# Fitting a Minibinder to the Loops of a DUF2147 Protein

A tryptophan set in a loop is the landmark of this binding site on a DUF2147 domain-containing protein from Pseudomonadota. The binder that meets it is a helical minibinder of 86 residues.

Target sequence: MKISLKSISVGVALSTLSVAAMAADPIVGTWQTYEDNQPKAQVQISQTGSTFTGKIVAGNTEKAKSFVGKTVLTGVKAQGNGKYAGKAKDPRWGFGLGANISVSGSTLTLSVPVKGSQTWKKIK

Starting binder: SEEEEDALAEELDVAMSEEDLHGLLAFGQRHPKDFRDFRKTGKSTNPDYSDKDLRDEFLLLKVVRKVAEKRGKTEVAAKFAEIINN

That tryptophan, the target's Trp93, forms a nonpolar surface with Phe95, Leu97, Pro113 and Val114, all in loops except Leu97, which lies in a strand. Around them the target carries charged residues: Glu35, Lys40, Lys63, Lys87, Arg92 and Lys115. The binder approaches with helices 1, 2 and 4 and two loops.

Each candidate makes one or two replacements in the template, meaning the best binder so far, and is compared with it. All structures and changes in binding described here come from computation, and none has been measured.

## Candidate 1: Gly23Trp

Gly23, in binder helix 2, only grazes the target's Gly94 and Phe95. The replacement modeled here is Gly23Trp, and it appears to impair binding.

The new ring rests on target Phe95, but binder Glu57 trades its hydrogen bond to target Trp93 for a packing contact, and binder Asp56 leaves target Lys115. Making room for so large a side chain may disturb the surrounding fit. The template keeps glycine.

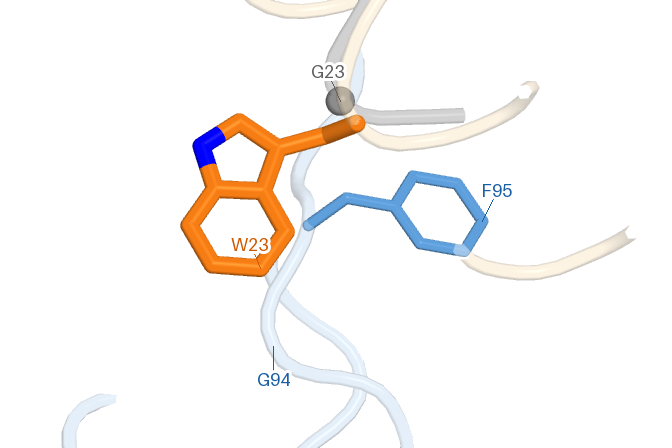
Gly23Trp beside target Gly94 and Phe95, with the old residue in gray, the new side chain in orange and target residues in blue. Here and below, any dashes link polar atoms that lie close in one sampled model; the text goes by what most predictions agree on, which may be fewer bonds.

## Candidate 2: Met16Ile and Asp53Glu

Binder Met16, in a loop, lies against target Leu97. Binder Asp53, in helix 4, forms a salt bridge with target Arg92, close to the like charge of target Glu35. With Met16Ile and Asp53Glu together, predicted affinity is higher than the template's.

Both new residues keep the old partners, while binder Ala15 gains packing on target Gly98 and Pro113, and binder Asp20 on target Phe95. The stiffer isoleucine may steady its loop, or the longer glutamate may reach the arginine more easily, but their contributions cannot be separated. Both enter the template.

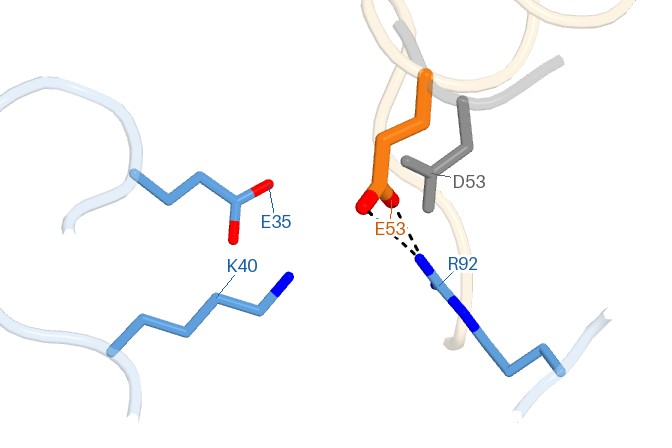
Asp53Glu with target Glu35, Lys40 and Arg92.

## Candidate 3: Asp56Gln

Asp56, in binder helix 4, makes only glancing contact with target Val114 and Lys115. The Asp56Gln variant is predicted to bind about as well as the template.

Glutamine touches the same pair just as lightly, which suggests that the negative charge contributes little in this template. Aspartate stays.

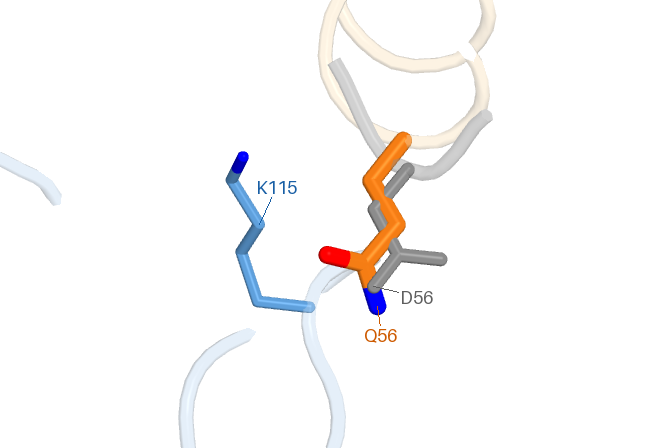
Asp56Gln with target Lys115.

## Candidate 4: Glu11Ala and Leu60Met

Glu11, in binder helix 1, leans on target Pro113, and Leu60, in binder helix 4, sits among target Phe95, Leu97 and Val114. Set against the template, the variant with Glu11Ala and Leu60Met is predicted to bind far more weakly.

Alanine makes no lasting contact, and methionine exchanges target Phe95 for Lys115. Binder Ala15 also loses its backbone hydrogen bond to target Gly98 and its packing on target Gly98 and Pro113. Helix 1 seems to loosen its hold, although this pair alone cannot show which replacement is responsible. Neither is kept.

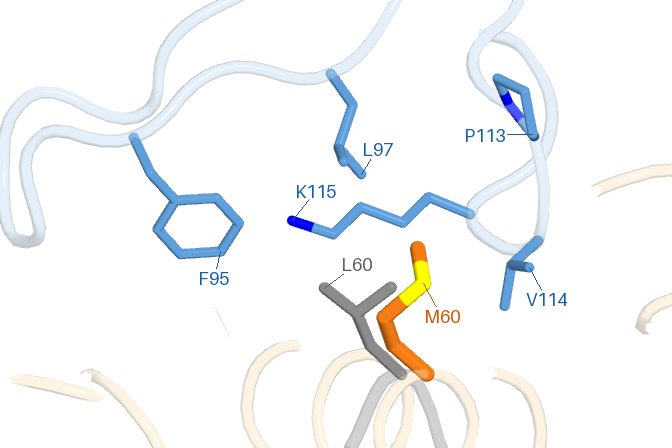
Leu60Met with target Phe95, Leu97, Pro113, Val114 and Lys115.

## Candidate 5: Phe27Val and Asp56Lys

Phe27, in binder helix 2, packs against target Trp93 and Phe95, while binder Asp56 skims target Val114 and Lys115. Once Phe27Val and Asp56Lys are made, the modeled interaction is weakened.

Valine still reaches both rings, and lysine donates a hydrogen bond to the backbone of target Lys115, but binder helix 1 loses contacts with target Gly98 and Pro113. Valine may cover the rings too sparsely, or the added positive charge may be unwelcome beside a target lysine. The template is unchanged.

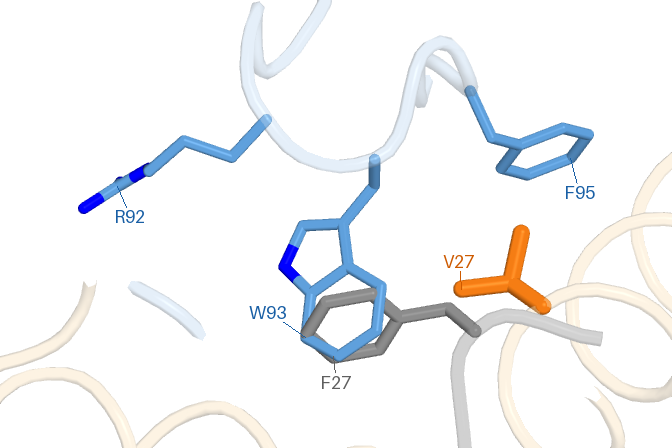
Phe27Val with target Arg92, Trp93 and Phe95.

## Candidate 6: Arg30Thr

Arg30, in binder helix 2, brushes the target loop at Arg92, Trp93 and Gly94. When Arg30Thr is modeled, it appears to reduce binding.

Threonine has no steady partner on the target. In addition, binder Phe27 comes away from target Phe95, and binder Ala15 no longer packs against target Gly98. The long arginine may help seat helix 2 against the aromatic loop, and the beta-branched threonine is also less suited to a helix. Arginine is retained.

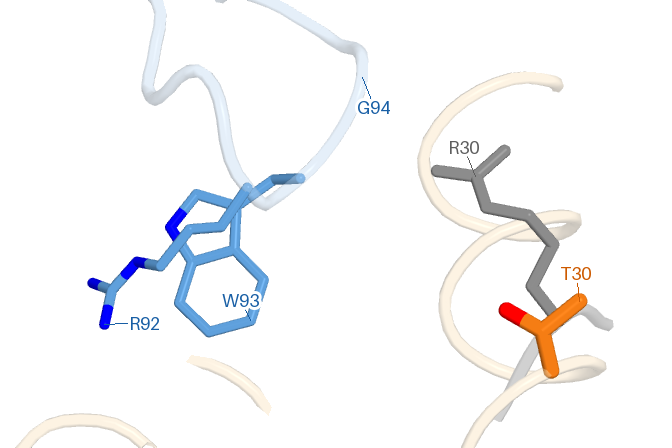
Arg30Thr with target Arg92, Trp93 and Gly94.

## Candidate 7: Glu57Leu

Glu57, in binder helix 4, lies against target Trp93, hydrogen bonds to it and forms a salt bridge with target Lys115. For Glu57Leu, the computed affinity is higher than that of the template.

Leucine only lightly touches target Trp93 and Phe95, and binder Asp56 takes over the salt bridge. A plausible reason for the gain is that a carboxylate pays to shed water beside aromatic rings, a cost that leucine avoids while its neighbor preserves the ion pair. Leu57 joins the template.

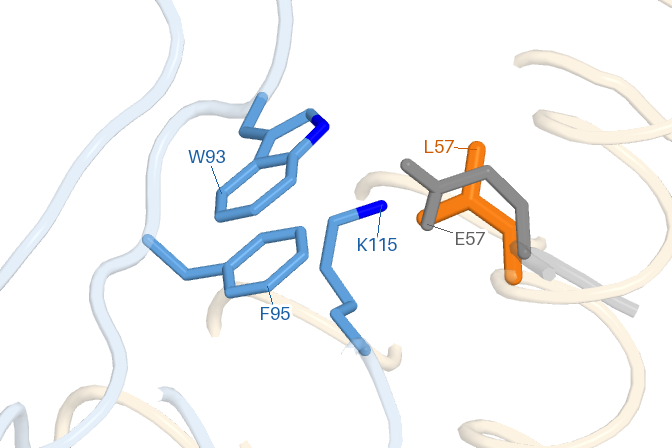
Glu57Leu with target Trp93, Phe95 and Lys115.

## Candidate 8: Tyr49Gln

Tyr49, in a binder loop, rests against target Arg92. Compared with the template, the Tyr49Gln variant is expected to be the weaker binder.

Glutamine scarcely reaches the arginine. An aromatic ring offers a broad face for an arginine side chain to lie on, and a small, flexible amide is probably a poor substitute. Tyrosine remains.

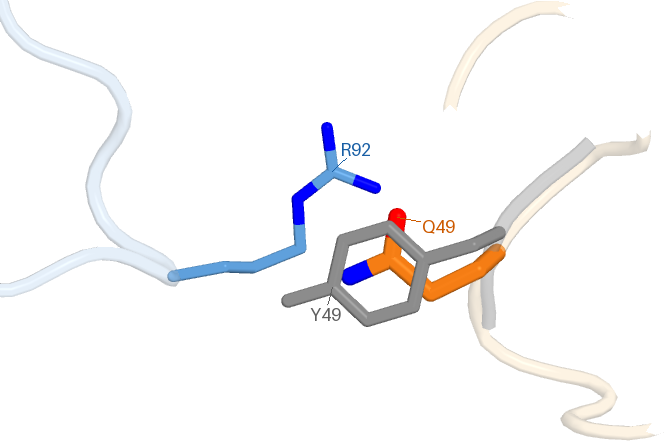
Tyr49Gln with target Arg92.

## Candidate 9: Leu60Met

Binder Leu60, which contacts target Phe95, Leu97 and Val114, is now replaced on its own. The Leu60Met variant and the template are predicted to bind about equally.

Methionine keeps those partners and extends to target Trp93 and Lys115. Perhaps offsetting this, binder Asp56 loses its salt bridge and binder Val63 leaves target Val114. The result points to Glu11Ala as the main liability in candidate 4, with the caution that the template has since acquired Leu57. Leu60 stays.

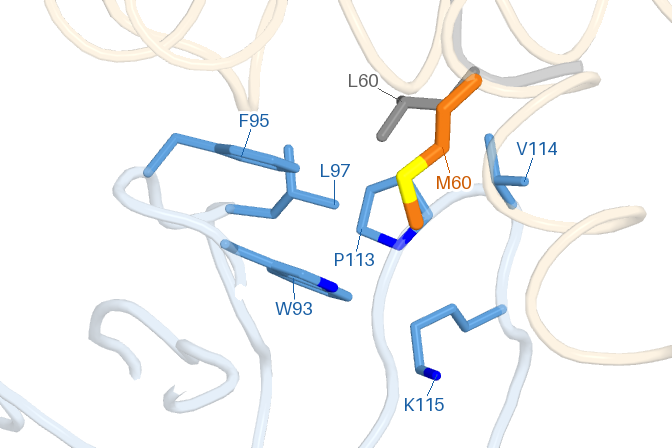
Leu60Met with target Trp93, Phe95, Leu97, Pro113, Val114 and Lys115.

## Candidate 10: Leu60Tyr

The same binder leucine, among target Phe95, Leu97 and Val114, gives way to a ring bearing a hydroxyl group. Once Leu60Tyr is made, the predicted interaction is undermined.

Tyrosine packs against target Leu97, Pro113 and Val114 and hydrogen bonds to the proline's backbone, but it loses target Phe95. The contacts of binder Asp56 and Val63 lapse, as they do with methionine. A rigid ring probably adapts less well to this space than an aliphatic chain, and the replacement is set aside.

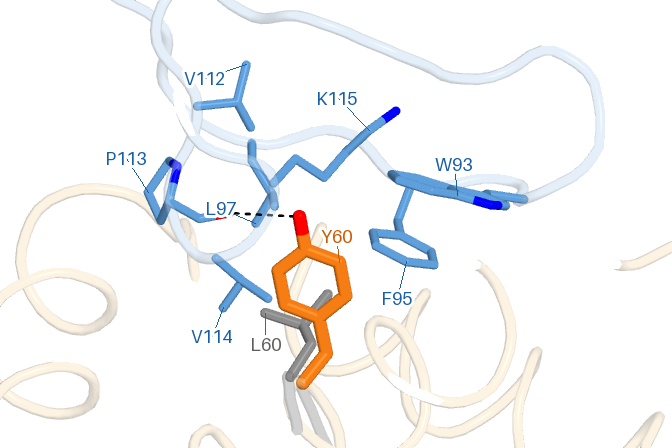
Leu60Tyr with target residues including Phe95, Leu97, Pro113 and Val114.

## Candidate 11: Leu60Phe

Phenylalanine offers a wholly nonpolar ring where binder Leu60 meets target Phe95, Leu97 and Val114. In the model, Leu60Phe appears to impair binding severely.

No reliable arrangement of the complex emerges, so there are no contacts to interpret. Taken with tyrosine, the result suggests that shape matters here as well as hydrophobicity. The template keeps leucine.

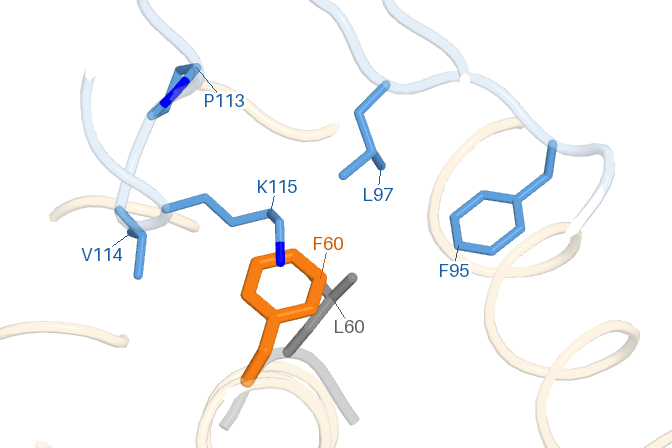
Leu60Phe with target Phe95, Leu97, Pro113, Val114 and Lys115.

## Candidate 12: Val64Ala

Val64, in binder helix 4, has no consistent contact with the target. The predicted affinity of Val64Ala is higher than the template's.

Alanine makes no such contact either, although binder Asp48 gains a salt bridge with target Lys63 elsewhere. The local contacts do not explain the result. Alanine favors helices more than valine does, so the effect may work through the binder's own fold. Ala64 is carried forward.

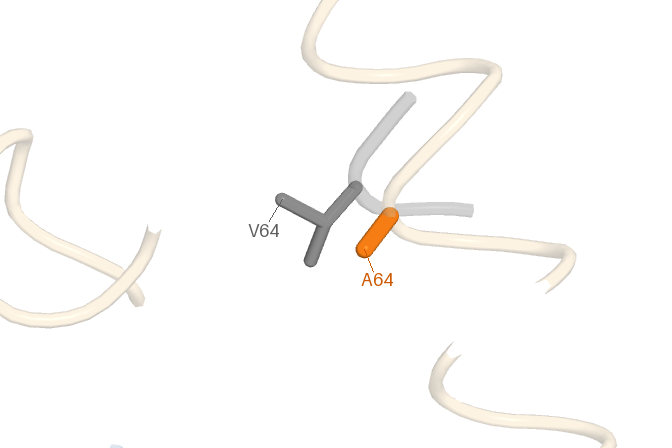
Val64Ala, with no target residue close enough to be drawn.

## Candidate 13: Asp48Gln

Asp48, in a binder loop, makes backbone hydrogen bonds to target Lys63 and Arg92, as well as the salt bridge to that lysine. By prediction, the Asp48Gln variant is probably as good a binder as the template.

The backbone bonds survive, and binder Glu53 now pairs with target Lys63, though it also nears the like charge of target Asp90. This handover may cover the lost salt bridge. Asp48 is retained.

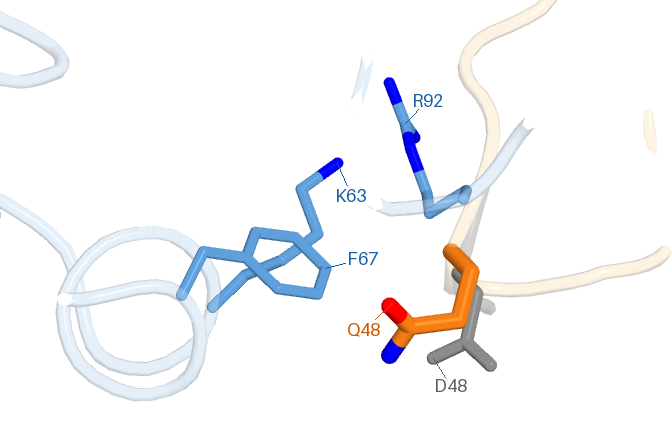
Asp48Gln with target Lys63, Phe67 and Arg92.

## Candidate 14: Phe27Trp and Leu59Phe

Binder Phe27 lies on target Trp93 and Phe95, and Leu59, in binder helix 4, lies on target Val114. Against the template, the variant with Phe27Trp and Leu59Phe is predicted to bind more weakly.

Both larger residues keep the same partners, and binder Ala15 gains packing on target Gly98, so the contacts give no clear reason. Extra bulk at either position may strain the fit. Neither replacement is adopted.

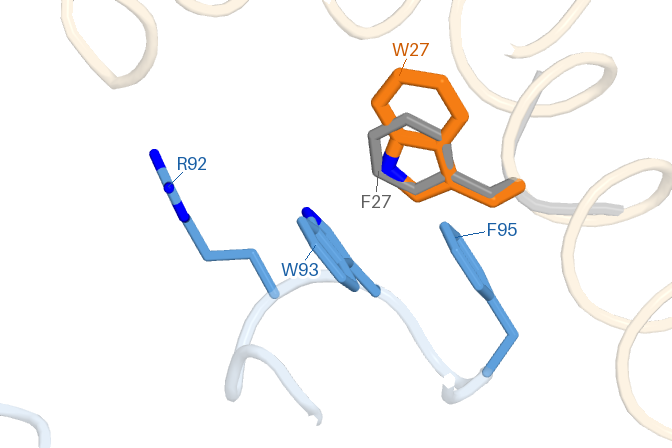
Phe27Trp with target Arg92, Trp93 and Phe95.

## Candidate 15: Ile16Leu

Ile16, in the loop after binder helix 1, sits against target Leu97. Once Ile16Leu is made, the computed interaction is preserved at about the template's level.

Leucine only grazes target Gly96 and Leu97, but the adjacent binder Ala15 settles onto target Gly98, which may compensate. Isoleucine stays.

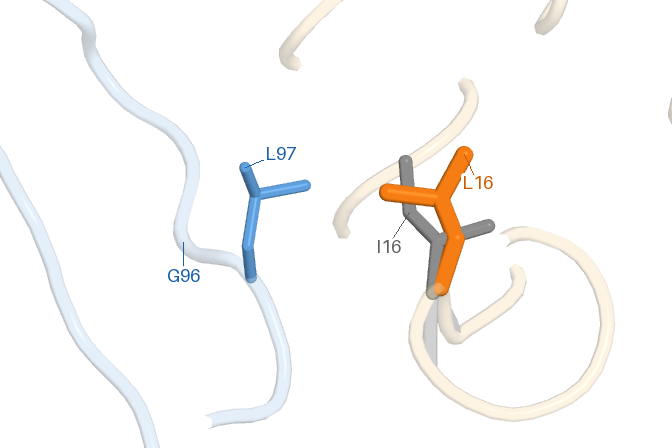
Ile16Leu with target Gly96 and Leu97.

## Candidate 16: Asp51Thr and Glu82Ala

Neither Asp51, in binder helix 4, nor Glu82, in binder helix 5, holds a steady contact with the target. Modeled together, Asp51Thr and Glu82Ala appear to leave binding unaffected.

The new residues do not engage the target either, as would be expected of positions outside the interface. The template keeps both acids.

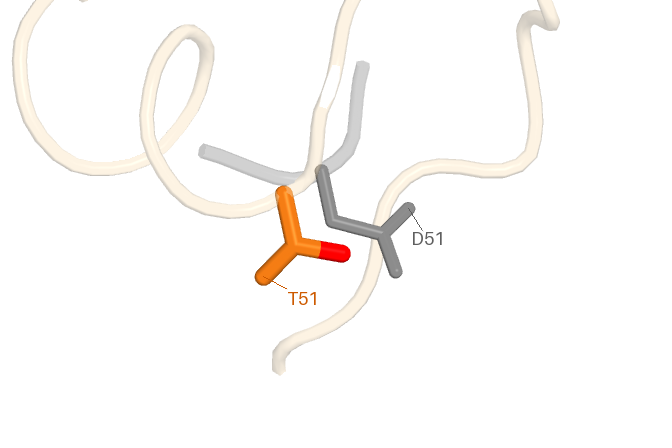
Asp51Thr, with no target residue near enough to be shown.

## What this target wants from a binder

The best design overall is candidate 12, which carries Met16Ile, Asp53Glu, Glu57Leu and Val64Ala. It is predicted to bind far better than the starting binder, and its interface is modeled with confidence.

Final binder: SEEEEDALAEELDVAISEEDLHGLLAFGQRHPKDFRDFRKTGKSTNPDYSDKELRDLFLLLKVARKVAEKRGKTEVAAKFAEIINN

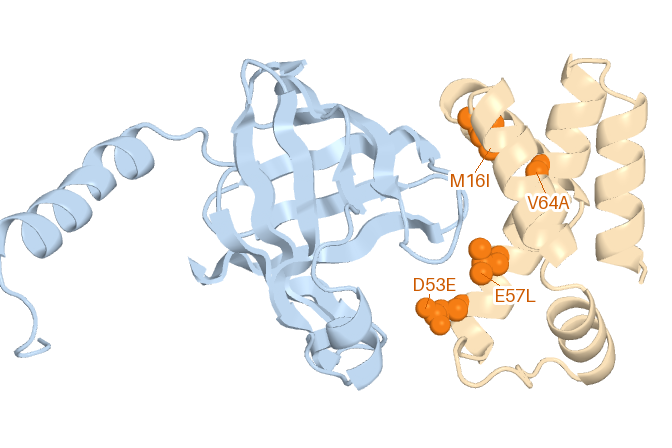
The final complex, with the target in pale blue, the binder in pale orange and the side chains that differ from the start as orange spheres.

The predictions favor a nonpolar center with carefully sized side chains. Binder Leu24, Phe27 and Leu57 cover the rings of target Trp93 and Phe95, and leucine is preferred at 57 even to a glutamate with polar partners. Binder Leu8, Leu59, Leu60 and Val63 gather around target Val114. Binder position 60 suits leucine or methionine, and position 16, beside target Leu97, accepts isoleucine or leucine. Binder Glu11, Leu12 and Ala15 hold helix 1 against target Pro113, with the alanine also forming a backbone hydrogen bond to target Gly98.

At the rim, the favored design sets acids against the target's basic residues: binder Asp20 with target Lys87, binder Glu53 with target Lys40 and Arg92, and binder Asp56 with target Lys115. The charge on binder Asp48 appears dispensable. The predictions also favor the ring of binder Tyr49 against target Arg92, the long binder Arg30 reaching the backbone of target Trp93, and alanine over valine at binder position 64.

They disfavor phenylalanine or tyrosine at binder position 60, tryptophan at 23, threonine at 30, glutamine at 49 and probably alanine at 11. Shrinking or enlarging binder Phe27 is also suspect, although that evidence comes only from paired replacements.